The target, molybdopterin synthase catalytic subunit from Bdelloidea (possibly one domain of it): MPPVQVIILYFGRLRELTGTSSEKIDFDSSIAYTQQTILDHIIQHRPILKSFLTTNSFRLAVNQQYLLETDLVKFSEQSEVALLPPFGGDELYKRVVAPSCGAVSSFIGITRDNFEGRRVSRLSYEAYEPMALQELNRLCDDARRQFANIEHIAICHRLGDVSISDISVAIYVSGPHRRDVLDAVSFLIEQLKTNVPIWKKEIYEDYEDNSNNNMSTSYCWKENK

The starting design, a 63-residue minibinder: MSDPAVLLVLQNPRGLPRPRAAVIRAPAGDGGDDEAAEAELLRRLRAFLDEVDEELERARRRR

Modelled complex:
């Protein structure tokens, strides 16, 4: 019977709609919740979310584990629910699915917190954009010449700042059978890193520019390797 | 420093619409709210992808 406080984490558009990254909401510790009843309870406390949550795909994580639709959850004090809107990678996956394709393969590059022994707070990418687009198209053409049985290709690379653990690059390839699909993804990421004019700036942790006497910025430009 | 952006290429099998390649960019807002700019970038990305899907569907129906 006693209520427990559950921490709700909002990401992306949900943070904008609520105006906060988190809040505590009381849940009934005596009942088992489904994914839908968790969402209904959150909407009761935040009606502004109703339109967004009912018209968009979301993933729920409870205590850092993704919740399946058939799962039942009983909450305890300080349980955590994350509302995870679709990330850009999921957007590309759906665009390469087709009835003729029996396989999809991907590469997802994420930002590590260290490079060559130094701790990094974020990366920043720049590109020679017209040439980068041309080279990406050429790589797709090359992949089709080498791997005859691939069908759809989607490539997405971030520009500007990318935080730790965020996706910087996503490649999706579909086709009827897995061998060419897997090999094409491997080919594409290696060639992208080698040939596409994209550079990354590593911005190092613990650097603070909080005075005019400290004019240096702790960062380094690197090839996109 | 720069506006959030994405380089995007979508390439279909032969006989379907030509490859779509674009830079999808969200202008930085007034206050430098990184999360708002990220959300706008994702919104623009989805809109572009939806346009490509509609073009693909039309092309498939004609074939």
């Amino acid at each position: 019977m006693p209520p427990v406080q559950v921490i709700i984490l909002y990401f992306g558009r949900l943070r904008e709609l609520t105006g906060t990254s988190s809040e505590k909401i009381d849940f009934d510790s005596s009942i088992a919740y489904t994914q839908q009843t968790i969402l209904d309870h959150i909407i009761q406390h935040r009606p502004i979310l109703k339109s967004f949550l009912t018209t968009n795909s979301f993933r729920l994580a409870v205590n850092q584990q993704y919740l399946l639709e058939t799962d039942l959850v009983k909450f305890s004090e300080q349980s955590e629910v994350a509302l995870l809107p679709p990330f850009g990678g999921d957007e590309l996956y759906k665009r390469v699915v087709a009835p003729s394709c029996g396989a999809v393969s991907s590469f997802i590059g994420i930002t590590r917190d260290n490079f060559e022994g130094r701790r990094v707070s974020r990366l920043s990418y720049e590109a020679y954009e017209p040439m980068a687009l041309q080279e990406l198209n050429r790589l797709c053409d090359d992949a089709r010449r080498q791997f005859a049985n691939i069908e759809h290709i989607a490539i997405c690379h971030r520009l500007g700042d990318v935080s730790i653990s965020d996706i910087s690059v996503a490649i999706y390839v579909s086709g009827p059978h897995r061998r060419d699909v897997l090999d094409a993804v491997s080919f594409l990421i290696e060639q992208l890193k080698t040939n596409v004019p994209i550079w990354k700036k590593e911005i190092y942790e613990d650097y603070e520019d909080n005075s005019n006497n400290n004019m240096s910025t702790s960062y380094c430009w690197k090839e996109n390797k | 420093m720069s506006d959030p952006a994405v380089l995007l290429v979508l390439q279909n099998p032969r006989g379907l619409p030509r490859p779509r390649a674009a830079v999808i960019r969200a202008p930085a807002g007034d206050g430098g709210d990184d999360e708002a700019a990220e959300a706008e970038l994702l919104r623009r990305l989805r809109a572009f992808l939806d346009e490509v899907d509609e073009e693909l569907e039309r092309a498939r129906r004609r074939r």

The site centres on a target strand running from E151 to L159. The binder's first strand pairs with it, forming backbone hydrogen bonds from A5, L7, V9 and Q11 to target L159, H157, I155 and I153. The binder's second strand lies against the target helix bearing E129 and L133, while its own helix forms salt bridges with target E91, R95 and R158. All structures here, and all verdicts on whether binding rises, falls or holds, are computed rather than measured.

Each mutant is compared with the parent, the best design at that point, and substitutions always refer to the binder. The first is V6Y+A22E. V6 rests against target C156 and R158, while A22 only grazes target L133. Predicted binding is about the same, and the parent stays. Y6 keeps both contacts and reaches target F87, and E22 remains peripheral. The added contact brings the pair no clear benefit.

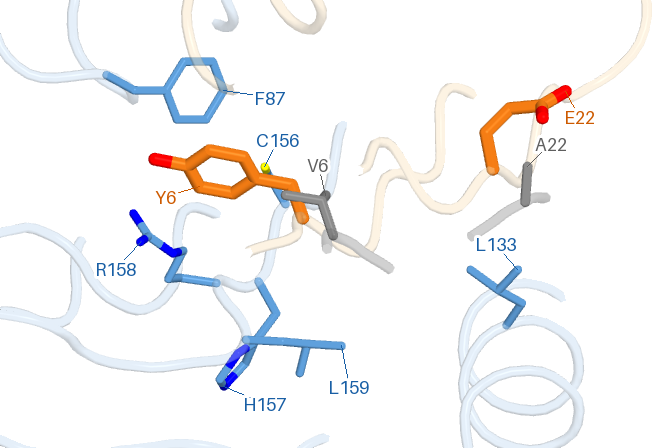
V6Y+A22E near target F87, L133, C156 and R158, with old side chains in gray, new ones in orange and target residues in blue. The close-ups each come from a single predicted structure, whose polar contacts are dashed; the discussion ignores those that don't recur across predictions.

L7F changes a first-strand leucine that sits among target L133, L136, H157, L159 and I198. The mutant is predicted to bind worse. F7 keeps those neighbours and adds target A127, E129 and A132, while binder D50 loses its salt bridge to target R95. The rigid ring probably fits this largely hydrophobic pocket less comfortably than leucine, despite touching more of it.

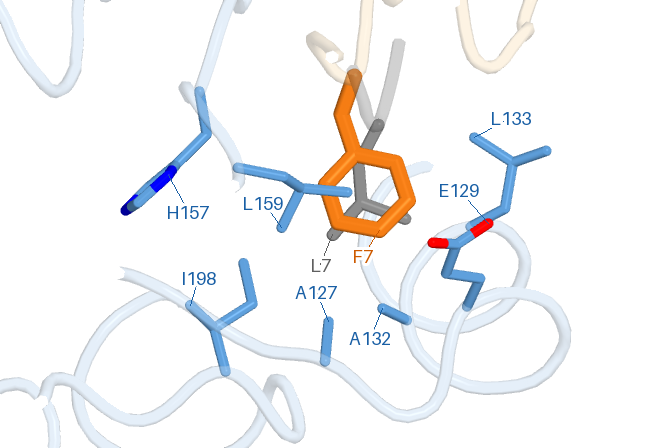
L7F among target A127, E129, A132, L133, H157, L159 and I198.

L7N+L41W alters the same pocket leucine along with L41, a helix residue lying against target R158. Predicted binding is much weaker. No reliable bound arrangement emerges, so the new contacts are unknown. Burying a polar amide among hydrophobic side chains is a plausible cost, though the bulky tryptophan may contribute.

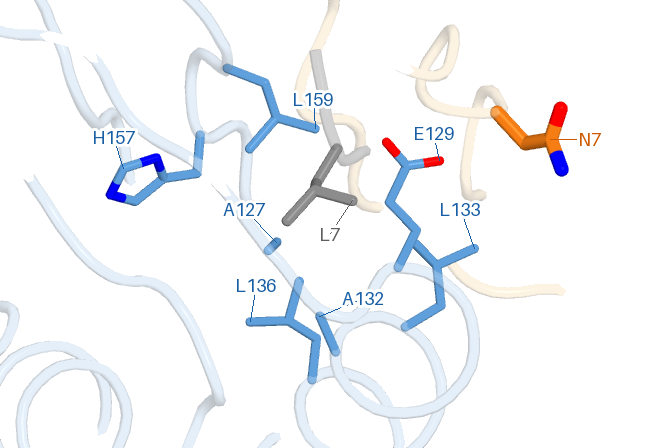
L7N, overlaid on the parent's pose, with target L133, L136, H157 and L159.

In A5W+R60Y, the strand alanine pairs with and touches target L159, and the helix arginine hydrogen-bonds to target H152. This mutant is predicted to bind far more weakly. Its position on the target is uncertain. Tryptophan may crowd the end of the paired strand, but that cannot be separated from the loss of the arginine.

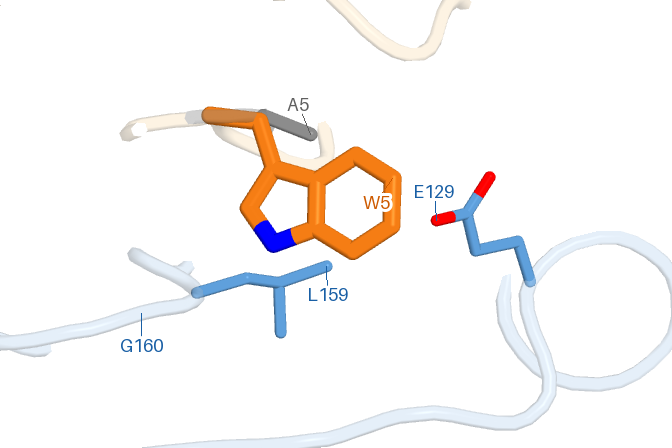
A5W beside target E129, L159 and G160.

L7Q+D50T replaces the pocket leucine and the helix aspartate that forms a salt bridge with target R95. The pair is predicted to diminish binding sharply, and the binder cannot be placed with confidence. As with asparagine, a polar side chain at position 7 is a likely cause, although removing the salt bridge could also matter.

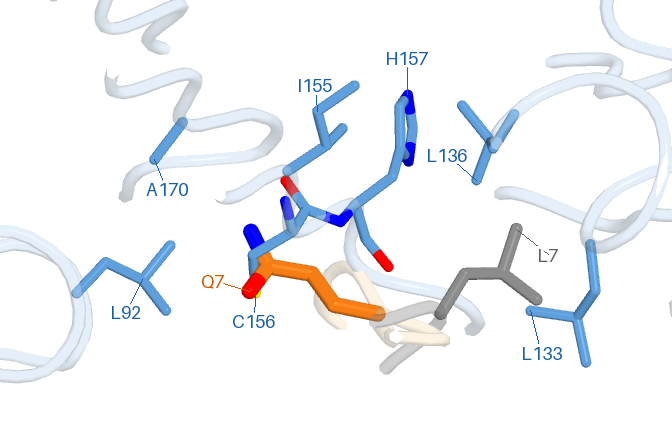
L7Q, superimposed on the parent's pose, near target L133, L136, I155 and H157.

Q11K sits at the end of the first strand, where glutamine touches target C140 and hydrogen-bonds to target D141 and R144. Predicted binding is weaker. K11 gains a salt bridge to D141 and a hydrogen bond to target N137, but gives up the side-chain bond to R144. A neutral amide may suit a spot flanked by both charges better than a cation does.

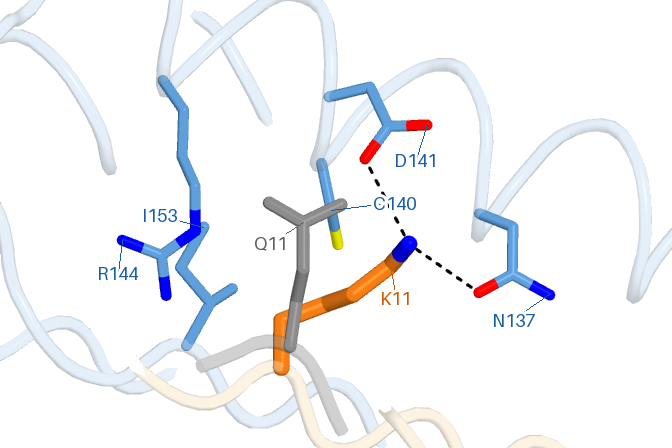
Q11K with target N137, C140, D141, R144 and I153.

V23K changes a second-strand valine that leans on target E129 and L133. It is predicted to bind more weakly. K23 forms a salt bridge with E129, but binder R25 loses its own, and position 23 no longer touches L133. Binder L7 also loses packing against target H157 and I198. The lysine seems to trade hydrophobic contact for a charge pair the parent already has.

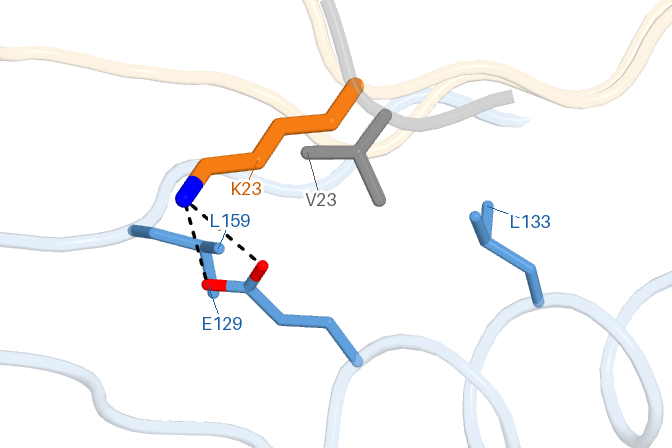
V23K next to target E129, L133 and L159.

R46E reverses the charge of a helix residue paired with target E91. Predicted binding is essentially unchanged, so the substitution is not kept. E46 forms a salt bridge with target R15, touches target F11 and hydrogen-bonds to the backbone of target G12. These gains may offset the lost pairing and the repulsion from nearby E91.

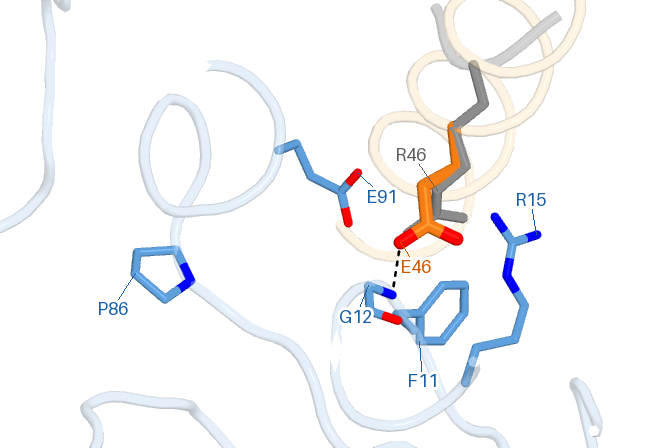
R46E amid target F11, G12, R15 and E91.

A5Y+L49F enlarges the alanine beside target L159 and a helix leucine lying against target E91 and R95. The mutant is predicted to bind much worse. Y5 hydrogen-bonds to target E129 and F49 reaches target L92, but the binder shifts, losing L7's packing on target H157 and D50's salt bridge to R95. Making room for one or both rings probably disturbs the wider fit.

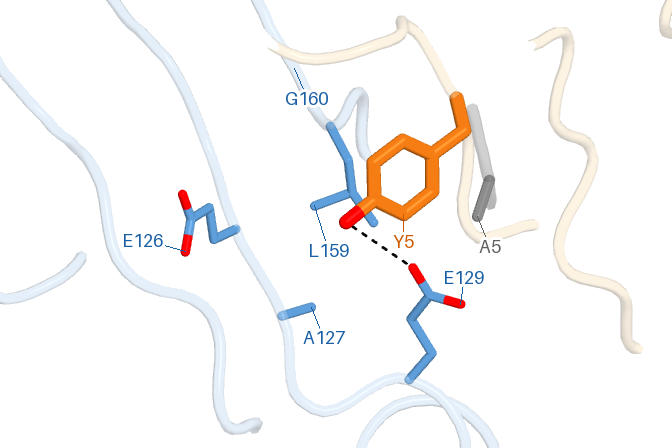
A5Y near target A127, E129, L159 and G160.

Q11W+P13W replaces the glutamine bonded to target D141 and R144, and a loop proline touching target E151 and H152. Together they are predicted to diminish binding. W11 now lies against target L92, R95 and A154, and W13 against target R95, V96 and H152. Position 11 loses its hydrogen bonds, including the backbone pairing with target I153, and the new packing apparently fails to compensate.

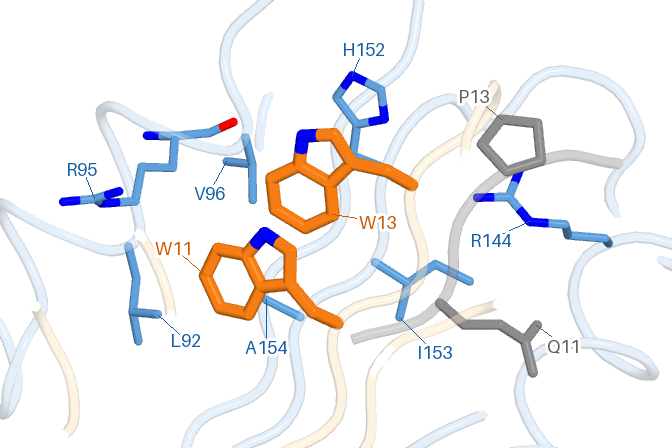
Q11W+P13W, with the parent laid onto the mutant's pose, near target L92, R95, V96, R144 and H152.

L16R+L41G changes a loop leucine that just brushes target H152 and the helix leucine against target R158. Predicted binding is far weaker, with no dependable model of the complex. Glycine removes a packing side chain and tends to destabilise helices, which could explain the result, but an effect of R16 cannot be excluded.

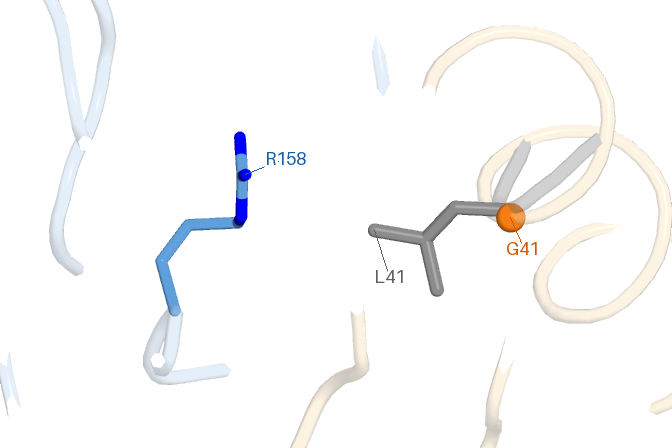
L41G, placed on the parent's pose, beside target R158.

E35A shortens a glutamate near the start of the binder helix that has no consistent target contact. It is predicted to boost binding, and this mutant becomes the parent. A35 nestles against target Q64, Q65 and Y66, binder A36 meets Q64, and binder L42 reaches target F11 and L84, although R46 lets go of target E91. A small, uncharged, helix-friendly residue probably allows the helix to settle against these target loops.

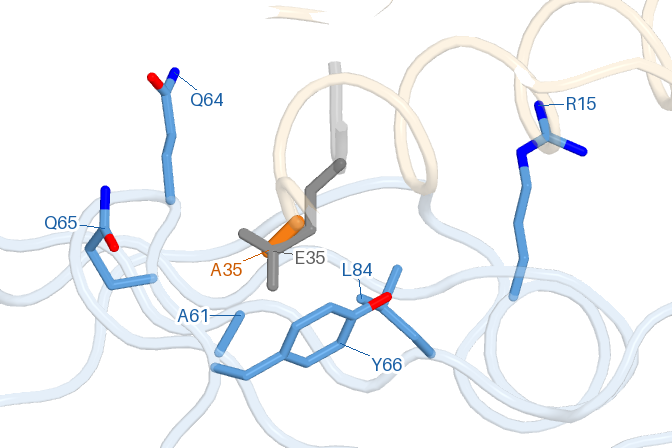
E35A with target Q64, Q65, Y66 and L84.

On that background comes Q11N+N12F. Q11 hydrogen-bonds to target D141 and R144, and the loop residue N12 to target H152 and R144. The mutant is predicted to bind more tightly, and both substitutions join E35A in the parent. N11 loses the D141 bond but keeps those to R144 and the target I153 backbone. F12 lies against target R95, V96 and H152, while binder R14 gains a salt bridge to target E151. Aromatic packing and rearranged loop contacts may both help, but neither substitution is tested alone.

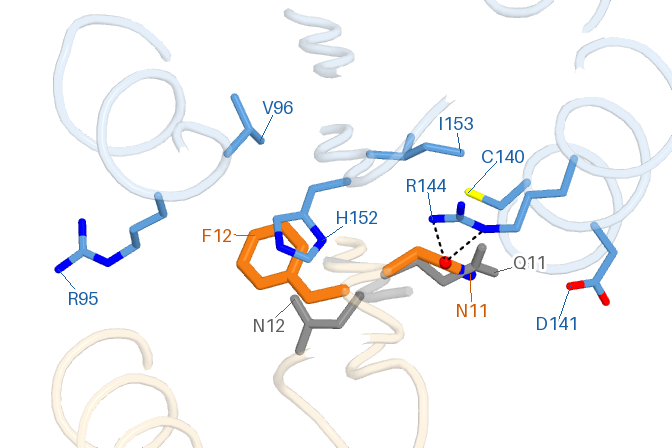
Q11N+N12F among target R95, V96, C140, D141, R144 and H152.

D3E+L7K alters a loop aspartate that skims target L159 and G160, together with the leucine in the pocket around target L133 and L136. Predicted binding is much weaker. E3 has no stable contact, and K7 leaves the pocket for target F87, C156 and R158, losing its backbone bond to target H157. The cost of burying a charge is the likelier cause, given how conservative D3E is.

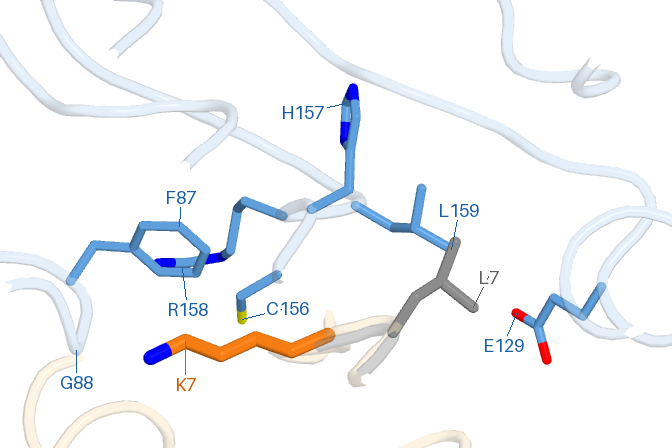
L7K near target F87, C156, H157 and R158.

F12Y+L42E changes the ring against target R95, V96 and H152, and the helix leucine against target F11 and L84. This mutant is predicted to bind worse. Y12 hydrogen-bonds to the R95 backbone but loses V96, and E42 bonds to the backbone of target G12 but loses L84. Each exchanges a hydrophobic contact for a polar one, and either exchange could be responsible.

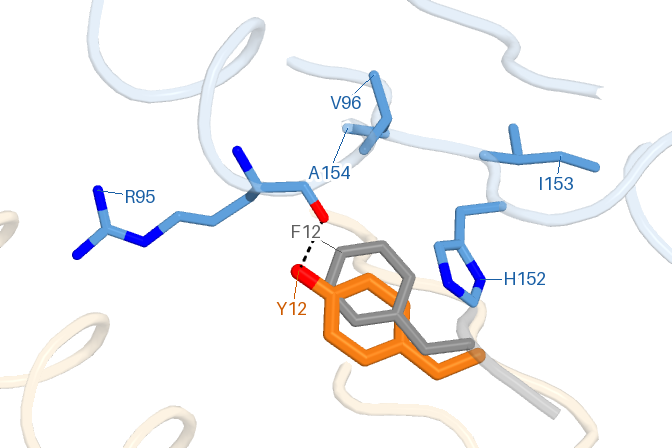
F12Y beside target R95, V96 and H152.

V6F replaces a strand valine that, in the current parent, touches target F87. The substitution is predicted to diminish binding. F6 contacts target F87, C156 and R158, just as tyrosine does in the neutral V6Y+A22E mutant. The contacts do not explain the difference, and the two mutants have different parents.

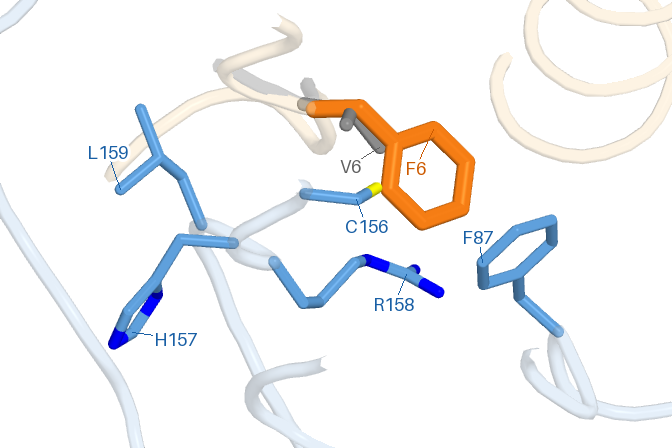
V6F with target F87, C156 and R158.

D34P changes an aspartate at the start of the binder helix, resting on target Y66. Predicted binding is weaker. P34 still touches Y66, and binder L41 and L42 gain contact with target F87, while binder R43 loses target F11. Aspartate often stabilises the beginning of a helix, so proline may alter how this one sits, though the contacts give no clear cause.

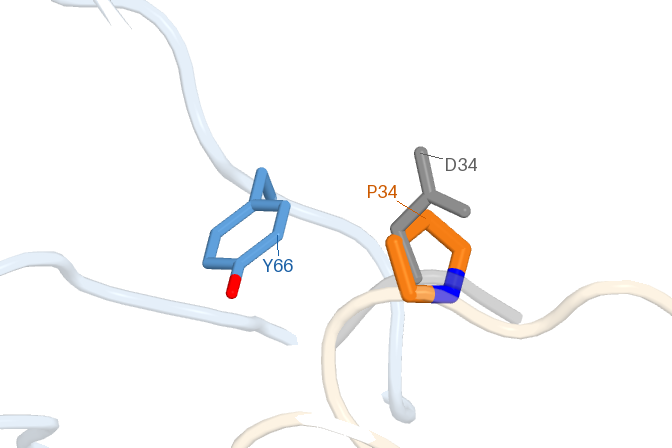
D34P against target Y66.

The best design carries Q11N+N12F+E35A and is predicted to bind far better than the starting design: MSDPAVLLVLNFPRGLPRPRAAVIRAPAGDGGDDAAAEAELLRRLRAFLDEVDEELERARRRR

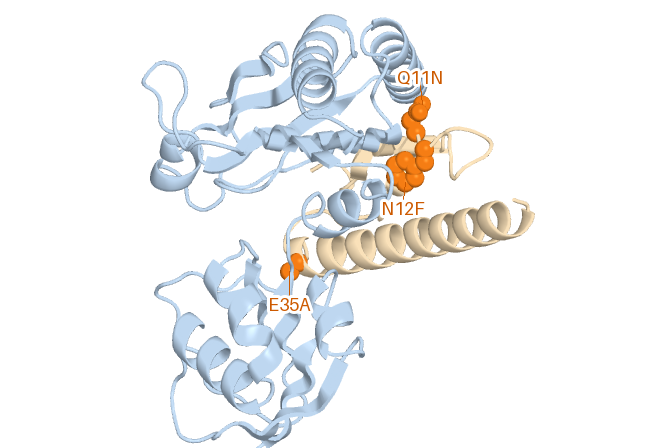
The whole final complex, with the target in pale blue, the binder in pale orange and the side chains from Q11N+N12F+E35A as orange spheres.

The predictions favor a binder that pairs positions 5, 7, 9 and 11 with the target strand from I153 to L159. Leucine is the best residue tried at 7, in the pocket lined by target L133, L136 and I198, with valine at 23 packing nearby. Position 11 suits a neutral amide that hydrogen-bonds to target R144. Alongside N11, phenylalanine at 12 covers target R95, V96 and H152. On the binder helix, alanine at 35 fits against target Q64 to Y66, and leucine at 42 meets target F11 and L84. Binder R14, R25, E38 and D53 supply modelled salt bridges to target E151, E129, R158 and R95, respectively.

The predictions disfavor phenylalanine at 6 or 7, lysine at 11 or 23, and proline at 34. Evidence from paired substitutions, which is less direct, also argues against polar or charged residues at 7, large rings at 5, glutamate at 42, and tryptophan or glycine at 41. A new contact is a poor guide by itself here, since predicted binding often falls when it comes at the expense of strand pairing or existing hydrophobic packing.